Substitutions in a minibinder against probable chorismate pyruvate-lyase

The target was a probable chorismate pyruvate-lyase from Pasteurellaceae.

Target sequence: MLDMVKKYRTLLQSAVWQQGATALSSPERDWLLGEQSLTAKLKQHCNLFQVELLQQGWQNELFGNESAVLSADETYWLREVFLYGDQQRWIFARTVIPAQLCQQFPQLLALGNKPLGEFLFEQKFARGKLEWSKMGDLAARRSVFTVQDSGLLVCELFLDDFGYLS

Starting binder sequence: SKPKDIVLKKIEDVMEEVYNAVDPKHREEFLKKLKPIYDYGLEELGKIVDNFDEDSEEYLEEEEALYDIVESLFEFALIEFRKYLKKQQ

Co-folded model of the target and the binder:
């Protein structure tokens, strides 16, 4: 379990992020560039949806490709989860939240196993441009969600058991 | 004891823990940073007590979430205060 999470972090750390639909197949466009909440869409494709909290807490360091798209801060709240459909591990999700945004929305600090997407919708966060990356047989997407002048980064890595990209 | 008194004690214990993690010569200054977090915790606990039945599942969920928020904010205050102290050298 821990070794797999380290592999997924390493993949995301090395990811080269791209925009646009031209290099994507139809299923890839649907899942990597779809504007619907990923959580809501995943629930439509399974009978049992589950979230497993892997880690959350304050961090001072980001991946280089994360710091490139987030507002400068010295401290971030990191949240990593697995998303399961019908007991299959479908998504590794990594969320990076600048501390100043956590002060504005303290509820972000207490999500635990709760899905992030509902909170973002309720607080009227706007989704920025979706980016995608392919790393061997796996694919990921990310976007910055903003409110006022602040933003958080959500990154979602689609795992081997997720069968809808092909 | 009432549930609100238990969680208030837990909040106070975490506050004391971070307070004691700072060198005594800086604790008075640090306490000024901790007080707004404590006041936030008290205010939010009051809202939970006012809006939920103490016997309800919703009350317990809100109370636990509040504790998690306040604990994280106290930890953040310690991180930031230590950075502040380093910059004073």
């Amino acid at each position: 379990m821990l070794d797999m999470v380290k592999k997924y972090r390493t993949l995301l750390q090395s990811a080269v992020w791209q925009q646009g639909a031209t290099a994507l197949s139809s299923p890839e466009r649907d899942w990597l560039l779809g504007e619907q909440s990923l959580t809501a869409k995943l629930k439509q494709h399974c009978n049992l949806f589950q979230v497993e909290l892997l880690q959350q807490g304050w961090q001072n360091e980001l991946f280089g490709n994360e710091s490139a798209v987030l507002s400068a801060d010295e401290t971030y709240w990191l949240r990593e989860v697995f998303l399961y459909g019908d007991q299959q591990r479908w998504i590794f999700a990594r969320t990076v939240i600048p501390a100043q945004l956590c002060q504005q929305f303290p509820q972000l600090l207490a999500l635990g196993n709760k899905p992030l997407g509902e909170f973002l919708f309720e607080q009227k966060f706007a989704r920025g441009k979706l980016e995608w990356s392919k790393m061997g047989d796996l694919a990921a997407r990310r976007s910055v969600f903003t409110v006022q002048d602040s933003g958080l980064l959500v990154c979602e890595l689609f795992l081997d058991d997720f069968g809808y990209l092909s | 004891s009432k549930p609100k008194d238990i969680v208030l004690k837990k909040i106070e214990d975490v506050m004391e823990e971070v307070y004691n993690a700072v060198d005594p010569k800086h604790r008075e200054e640090f306490l000024k940073k901790l007080k707004p977090i404590y006041d936030y915790g008290l205010e939010e606990l009051g809202k939970i007590v006012d809006n939920f039945d103490e016997d309800s599942e919703e009350y317990l969920e809100e109370e636990e979430a509040l504790y998690d928020i306040v604990e994280s904010l106290f930890e953040f205050a310690l991180i930031e205060f230590r950075k502040y102290l380093k910059k004073q050298q």

All structures and effects on binding described here came from a predictive model and are plausible estimates, not measurements.

Step 1. Substituting F to R at position 76 of the starting binder, the first parent, was predicted to be strongly deleterious. From the binder's third helix, F76 had rested against target W58, T75, A99 and Q103, whereas the variant could not be placed reliably on the target. Burying a charge in this partly nonpolar patch was probably costly, and F76 was kept.

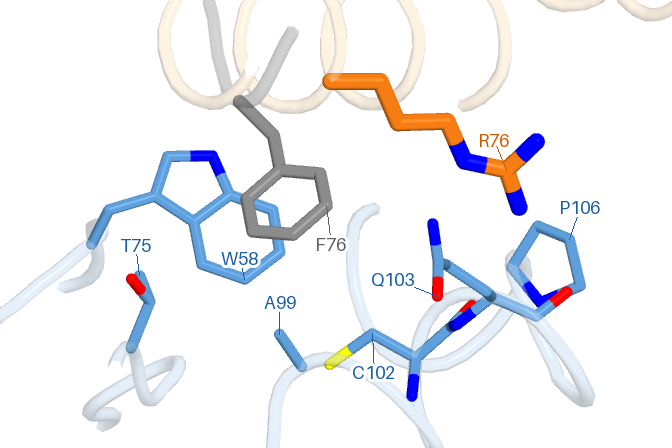
F to R at binder position 76, overlaid on the parent's pose, with the old side chain gray, the new one orange and target residues including W58, T75, A99 and Q103 blue. The close-ups each come from a single predicted structure, whose polar contacts are dashed; the text follows the consensus of the predictions, so the two can differ.

Step 2. L to F at binder position 73 was also predicted to be highly deleterious. In the parent, this third-helix leucine lay against target L109; with phenylalanine, no dependable binding mode emerged. Both side chains are hydrophobic, so the ring's size or shape was the likelier problem. The parent stood.

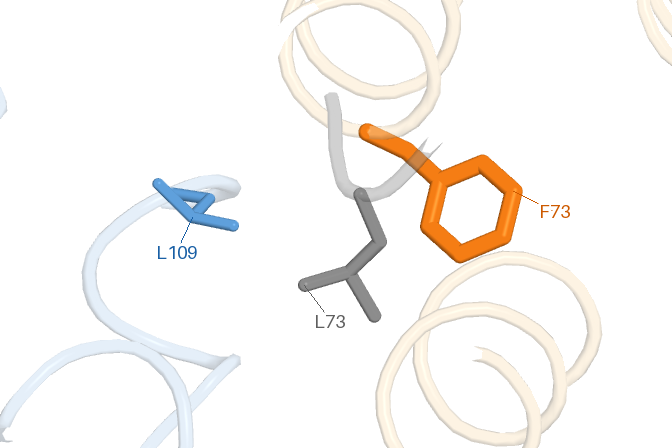
L to F at binder position 73, beside target L109.

Step 3. The prediction for K to H at position 87, near the binder's C terminus, was sharply deleterious. K87 had formed a salt bridge with target E74, and the variant's placement was uncertain. Histidine is shorter and mostly uncharged at neutral pH, so the loss of positive charge in this region may have mattered, whether or not the bridge itself did. The substitution was dropped.

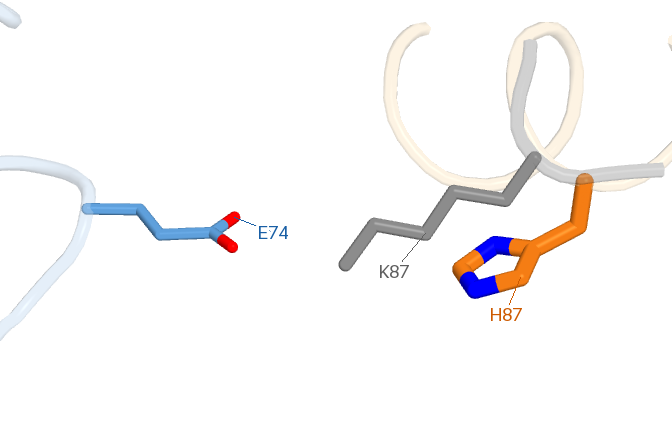
K to H at binder position 87, overlaid on the parent's pose, with target E74.

Step 4. D to Q at position 68, in the binder's third helix, was predicted to be strongly beneficial. D68 had only grazed target A110, while Q68 settled against it. Glutamine is one methylene longer and uncharged, which plausibly let it reach this small nonpolar residue without the cost of stripping water from a carboxylate. This variant became the parent.

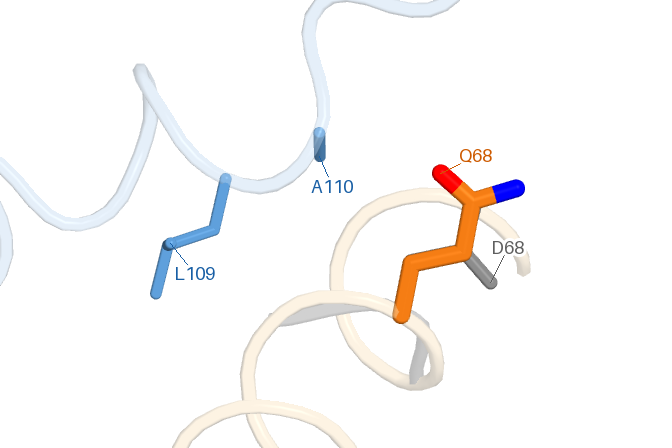
D to Q at binder position 68, with target L109 and A110.

Step 5. Two binder substitutions, L to V at position 73 and F to K at position 76, were together predicted to be severely deleterious. L73 had met target L109, and F76 had covered target W58, T75 and A99. No reliable complex was obtained, perhaps because valine shortened one hydrophobic contact while lysine brought charge to the other. Their effects could not be separated, and neither was retained.

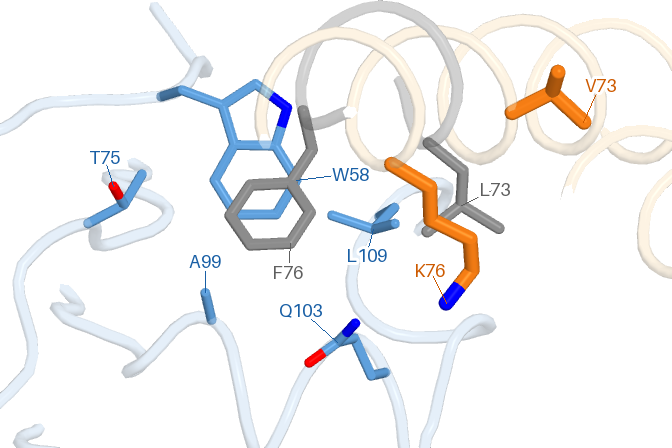
L to V at binder position 73 and F to K at position 76, overlaid on the parent's pose, with target W58, T75, A99, Q103 and L109.

Step 6. Combining A to Y at position 65 with E to Y at position 75 gave a markedly deleterious prediction. Both binder residues had sat at the rim of the interface, A65 brushing target A110 and E75 brushing target W58. The variant had no well-defined docking. Bulky rings may have crowded the rim, although either substitution could have been responsible. The parent was unchanged.

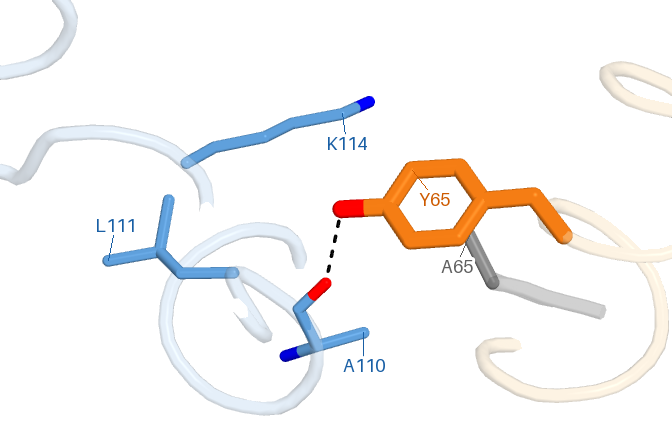
A to Y at binder position 65, with target A110, L111 and K114.

Step 7. E to Q at position 28, made with S to P at position 72, was predicted to be strongly deleterious. E28, in the binder's second helix, had made no lasting contact. Binder S72 had shared a backbone hydrogen bond with target W58 and nestled against target W77 and L109. Proline lacks an amide hydrogen and distorts helices, making it the likelier, though unproven, cause of the variant's uncertain placement. Both were discarded.

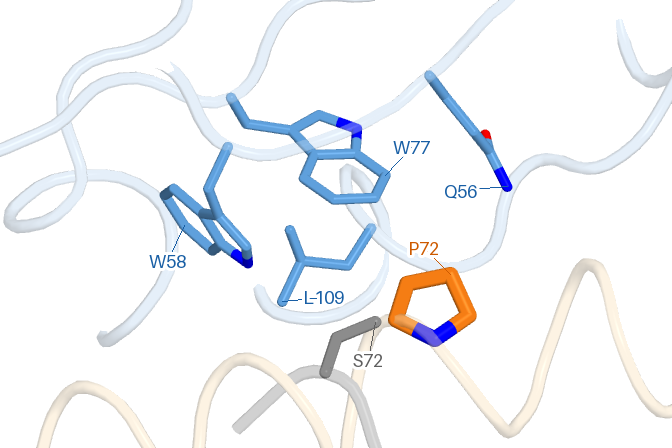
S to P at binder position 72, with target Q56, W58, W77 and L109.

Step 8. A single substitution, E to I at binder position 75, was predicted to be highly deleterious. E75 had made only glancing contact with target W58, yet the variant lacked a credible binding mode. The contacts did not explain so large an effect; glutamate may simply have suited this edge of the interface better than a branched hydrophobic residue. E75 stayed.

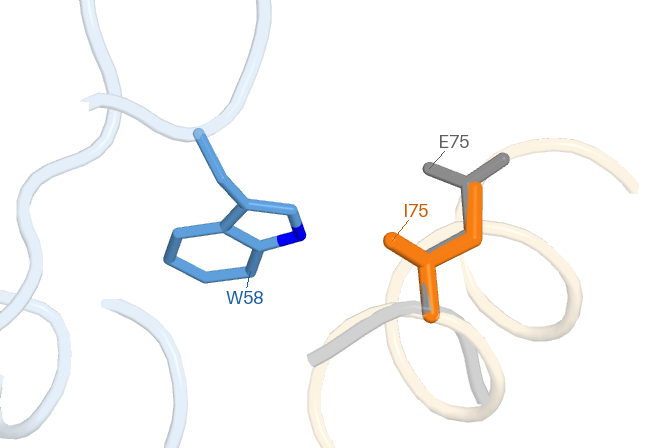
E to I at binder position 75, overlaid on the parent's pose, with target W58.

Step 9. For E to D at position 75 with F to R at position 76, the predicted effect was severely deleterious. Binder E75 had skimmed target W58, and binder F76 had lain across target W58, T75 and A99. The variant could not be positioned with confidence and was set aside. Arginine alone had done likewise in step 1, so little could be inferred about aspartate.

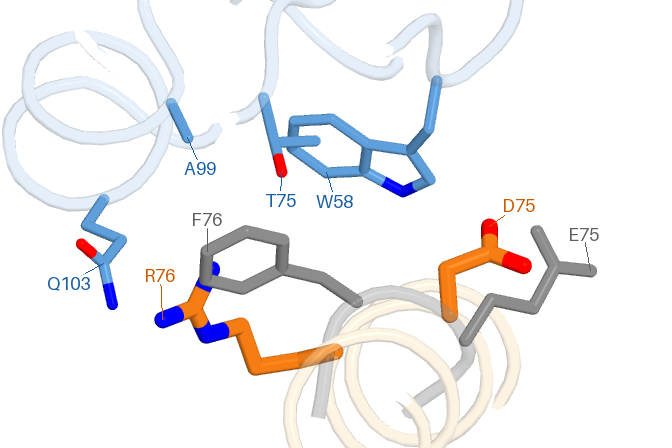
E to D at binder position 75 and F to R at position 76, overlaid on the parent's pose, with target W58, T75, A99 and Q103.

Step 10. K to R at binder position 87 was predicted to be beneficial. The salt bridge from K87 to target E74 disappeared and R87 found no regular partner, but binder K83, one turn away, gained a hydrogen bond to target N60. Unlike histidine, arginine preserved the positive charge, and the benefit may have come indirectly from a small adjustment of the helix end. The new parent carried Q68 and R87.

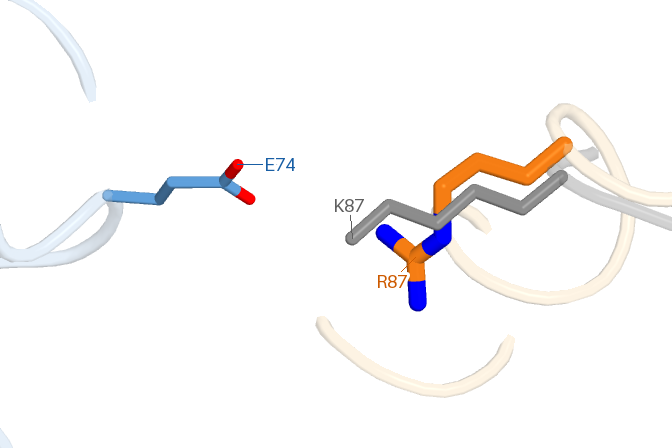
K to R at binder position 87, with target E74.

Step 11. Changing L to I at binder position 73 had a large deleterious effect in the prediction. The parent's contact between L73 and target L109 gave way to an ill-defined complex. Isoleucine matches leucine in size but branches nearer the backbone and favors helices less. Together with step 2, this suggested that shape mattered beyond hydrophobicity, and L73 was kept.

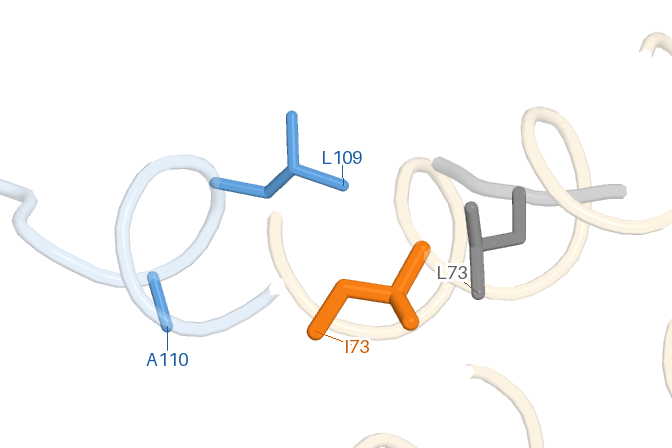
L to I at binder position 73, with target L109 and A110.

Step 12. I to T at position 69 and F to V at position 76 were jointly predicted to be strongly deleterious. Binder I69 had pressed against target P106, L109 and A110, and binder F76 against target W58, T75 and A99. The variant had no trustworthy placement. Both replacements were smaller, and threonine more polar, so nonpolar contact was probably lost at one or both sites. Neither was carried forward.

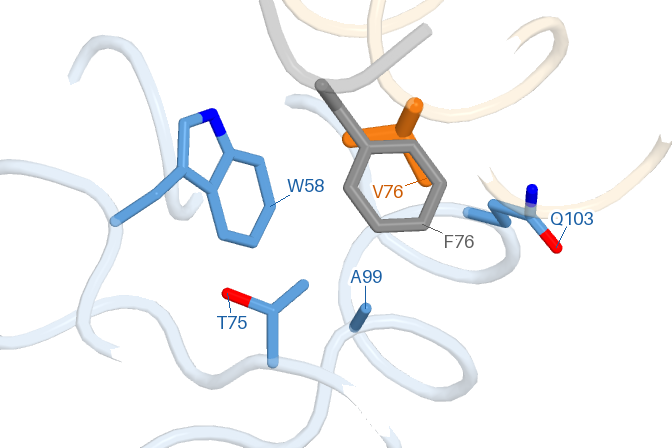
F to V at binder position 76, with target W58, T75, A99 and Q103.

Step 13. Pairing E to D at position 75 with R to M at position 87 was predicted to be markedly deleterious. Binder E75 had scarcely reached target W58 and binder R87 had held no persistent contact, so direct contacts did not account for the uncertain docking. Loss of positive charge at position 87 would agree with step 3, but aspartate could also have contributed. The parent remained.

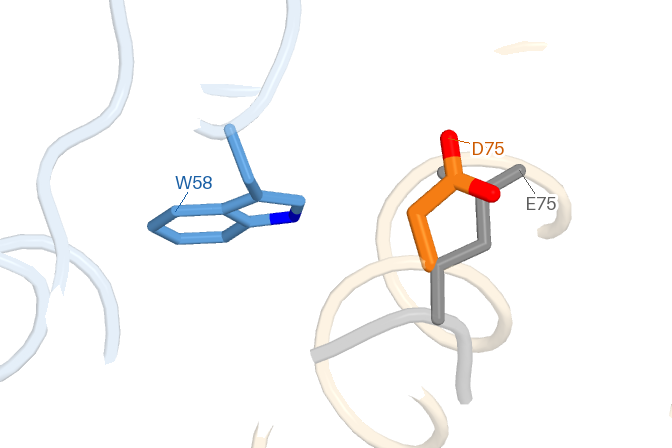
E to D at binder position 75, beside target W58.

Step 14. With Q to R at binder position 68, the prediction was strongly deleterious. The variant still docked, and R68 lay against target A110 as Q68 had, leaving the difference unexplained by contacts. Since aspartate and arginine both fared worse than glutamine, this site plausibly preferred an uncharged side chain. Q68 was retained.

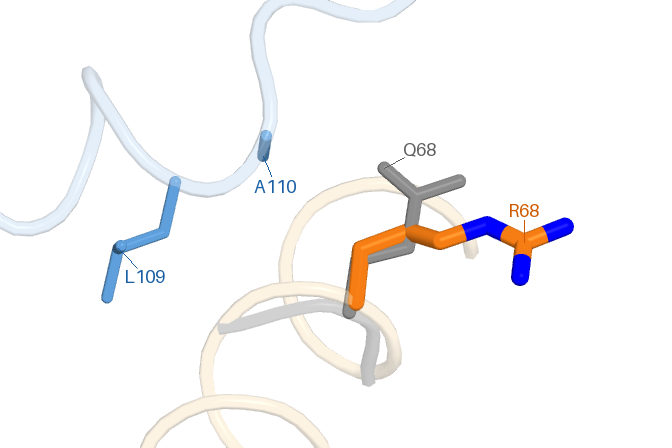
Q to R at binder position 68, with target L109 and A110.

Step 15. E to K at position 71, together with F to L at position 76, was predicted to be beneficial. Position 71, in the binder's third helix, made no sustained contact before or after. L76 kept the contacts of F76 with target W58, T75 and A99 and also reached target Q103, as F76 had in the starting design. Leucine may have fitted the patch better, or lysine may have helped by offsetting the binder's negative charge; neither was tested alone. Both were carried forward.

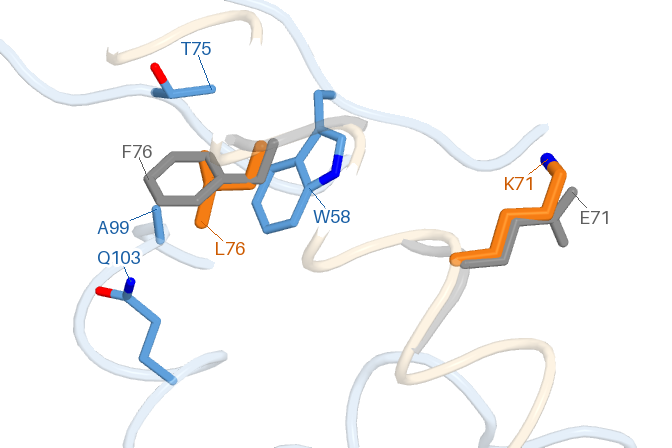
E to K at binder position 71 and F to L at position 76, with target W58, T75, A99 and Q103.

The best design came from step 15. It differed from the start by Q68, K71, L76 and R87, a combination predicted to be strongly beneficial, and its interface was modelled with confidence.

Final binder sequence: SKPKDIVLKKIEDVMEEVYNAVDPKHREEFLKKLKPIYDYGLEELGKIVDNFDEDSEEYLEEEEALYQIVKSLFELALIEFRKYLKRQQ

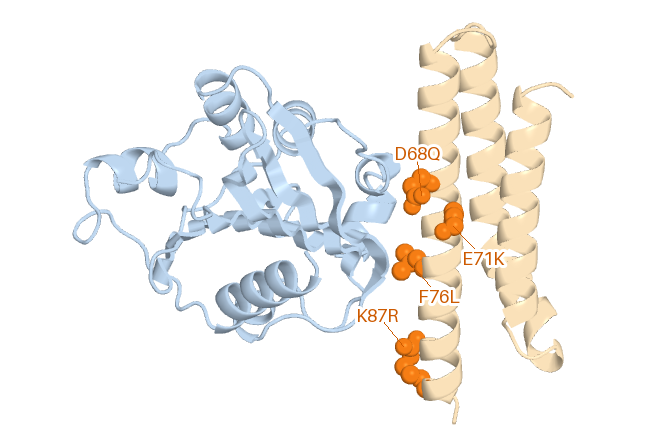
The whole final complex, with the target pale blue, the binder pale orange and the side chains that differ from the start as orange spheres.

Against this target, the predictions favored a largely hydrophobic face on the binder's third helix. Binder I69 met target P106 and A110, L73 met target L109, and I79 met target W58. Position 76 suited a sizeable nonpolar residue, leucine or phenylalanine, against target W58, T75, A99 and Q103. Among these, the small binder S72 fitted against target W77 and L109 and hydrogen bonded to target W58.

Polar binder residues were favored at either end of this face: uncharged glutamine at position 68, E80 hydrogen bonded to target T75, K83 bonded to target N60 and T75, and a positive residue, preferably arginine, at position 87. The predictions disfavored positive charge at position 76, phenylalanine or isoleucine at 73, aspartate or arginine at 68, isoleucine at 75 and histidine at 87. Proline at 72, tyrosine at the rim and smaller branched residues at 69, 73 and 76 also appeared unfavorable, although they were seen only in paired substitutions.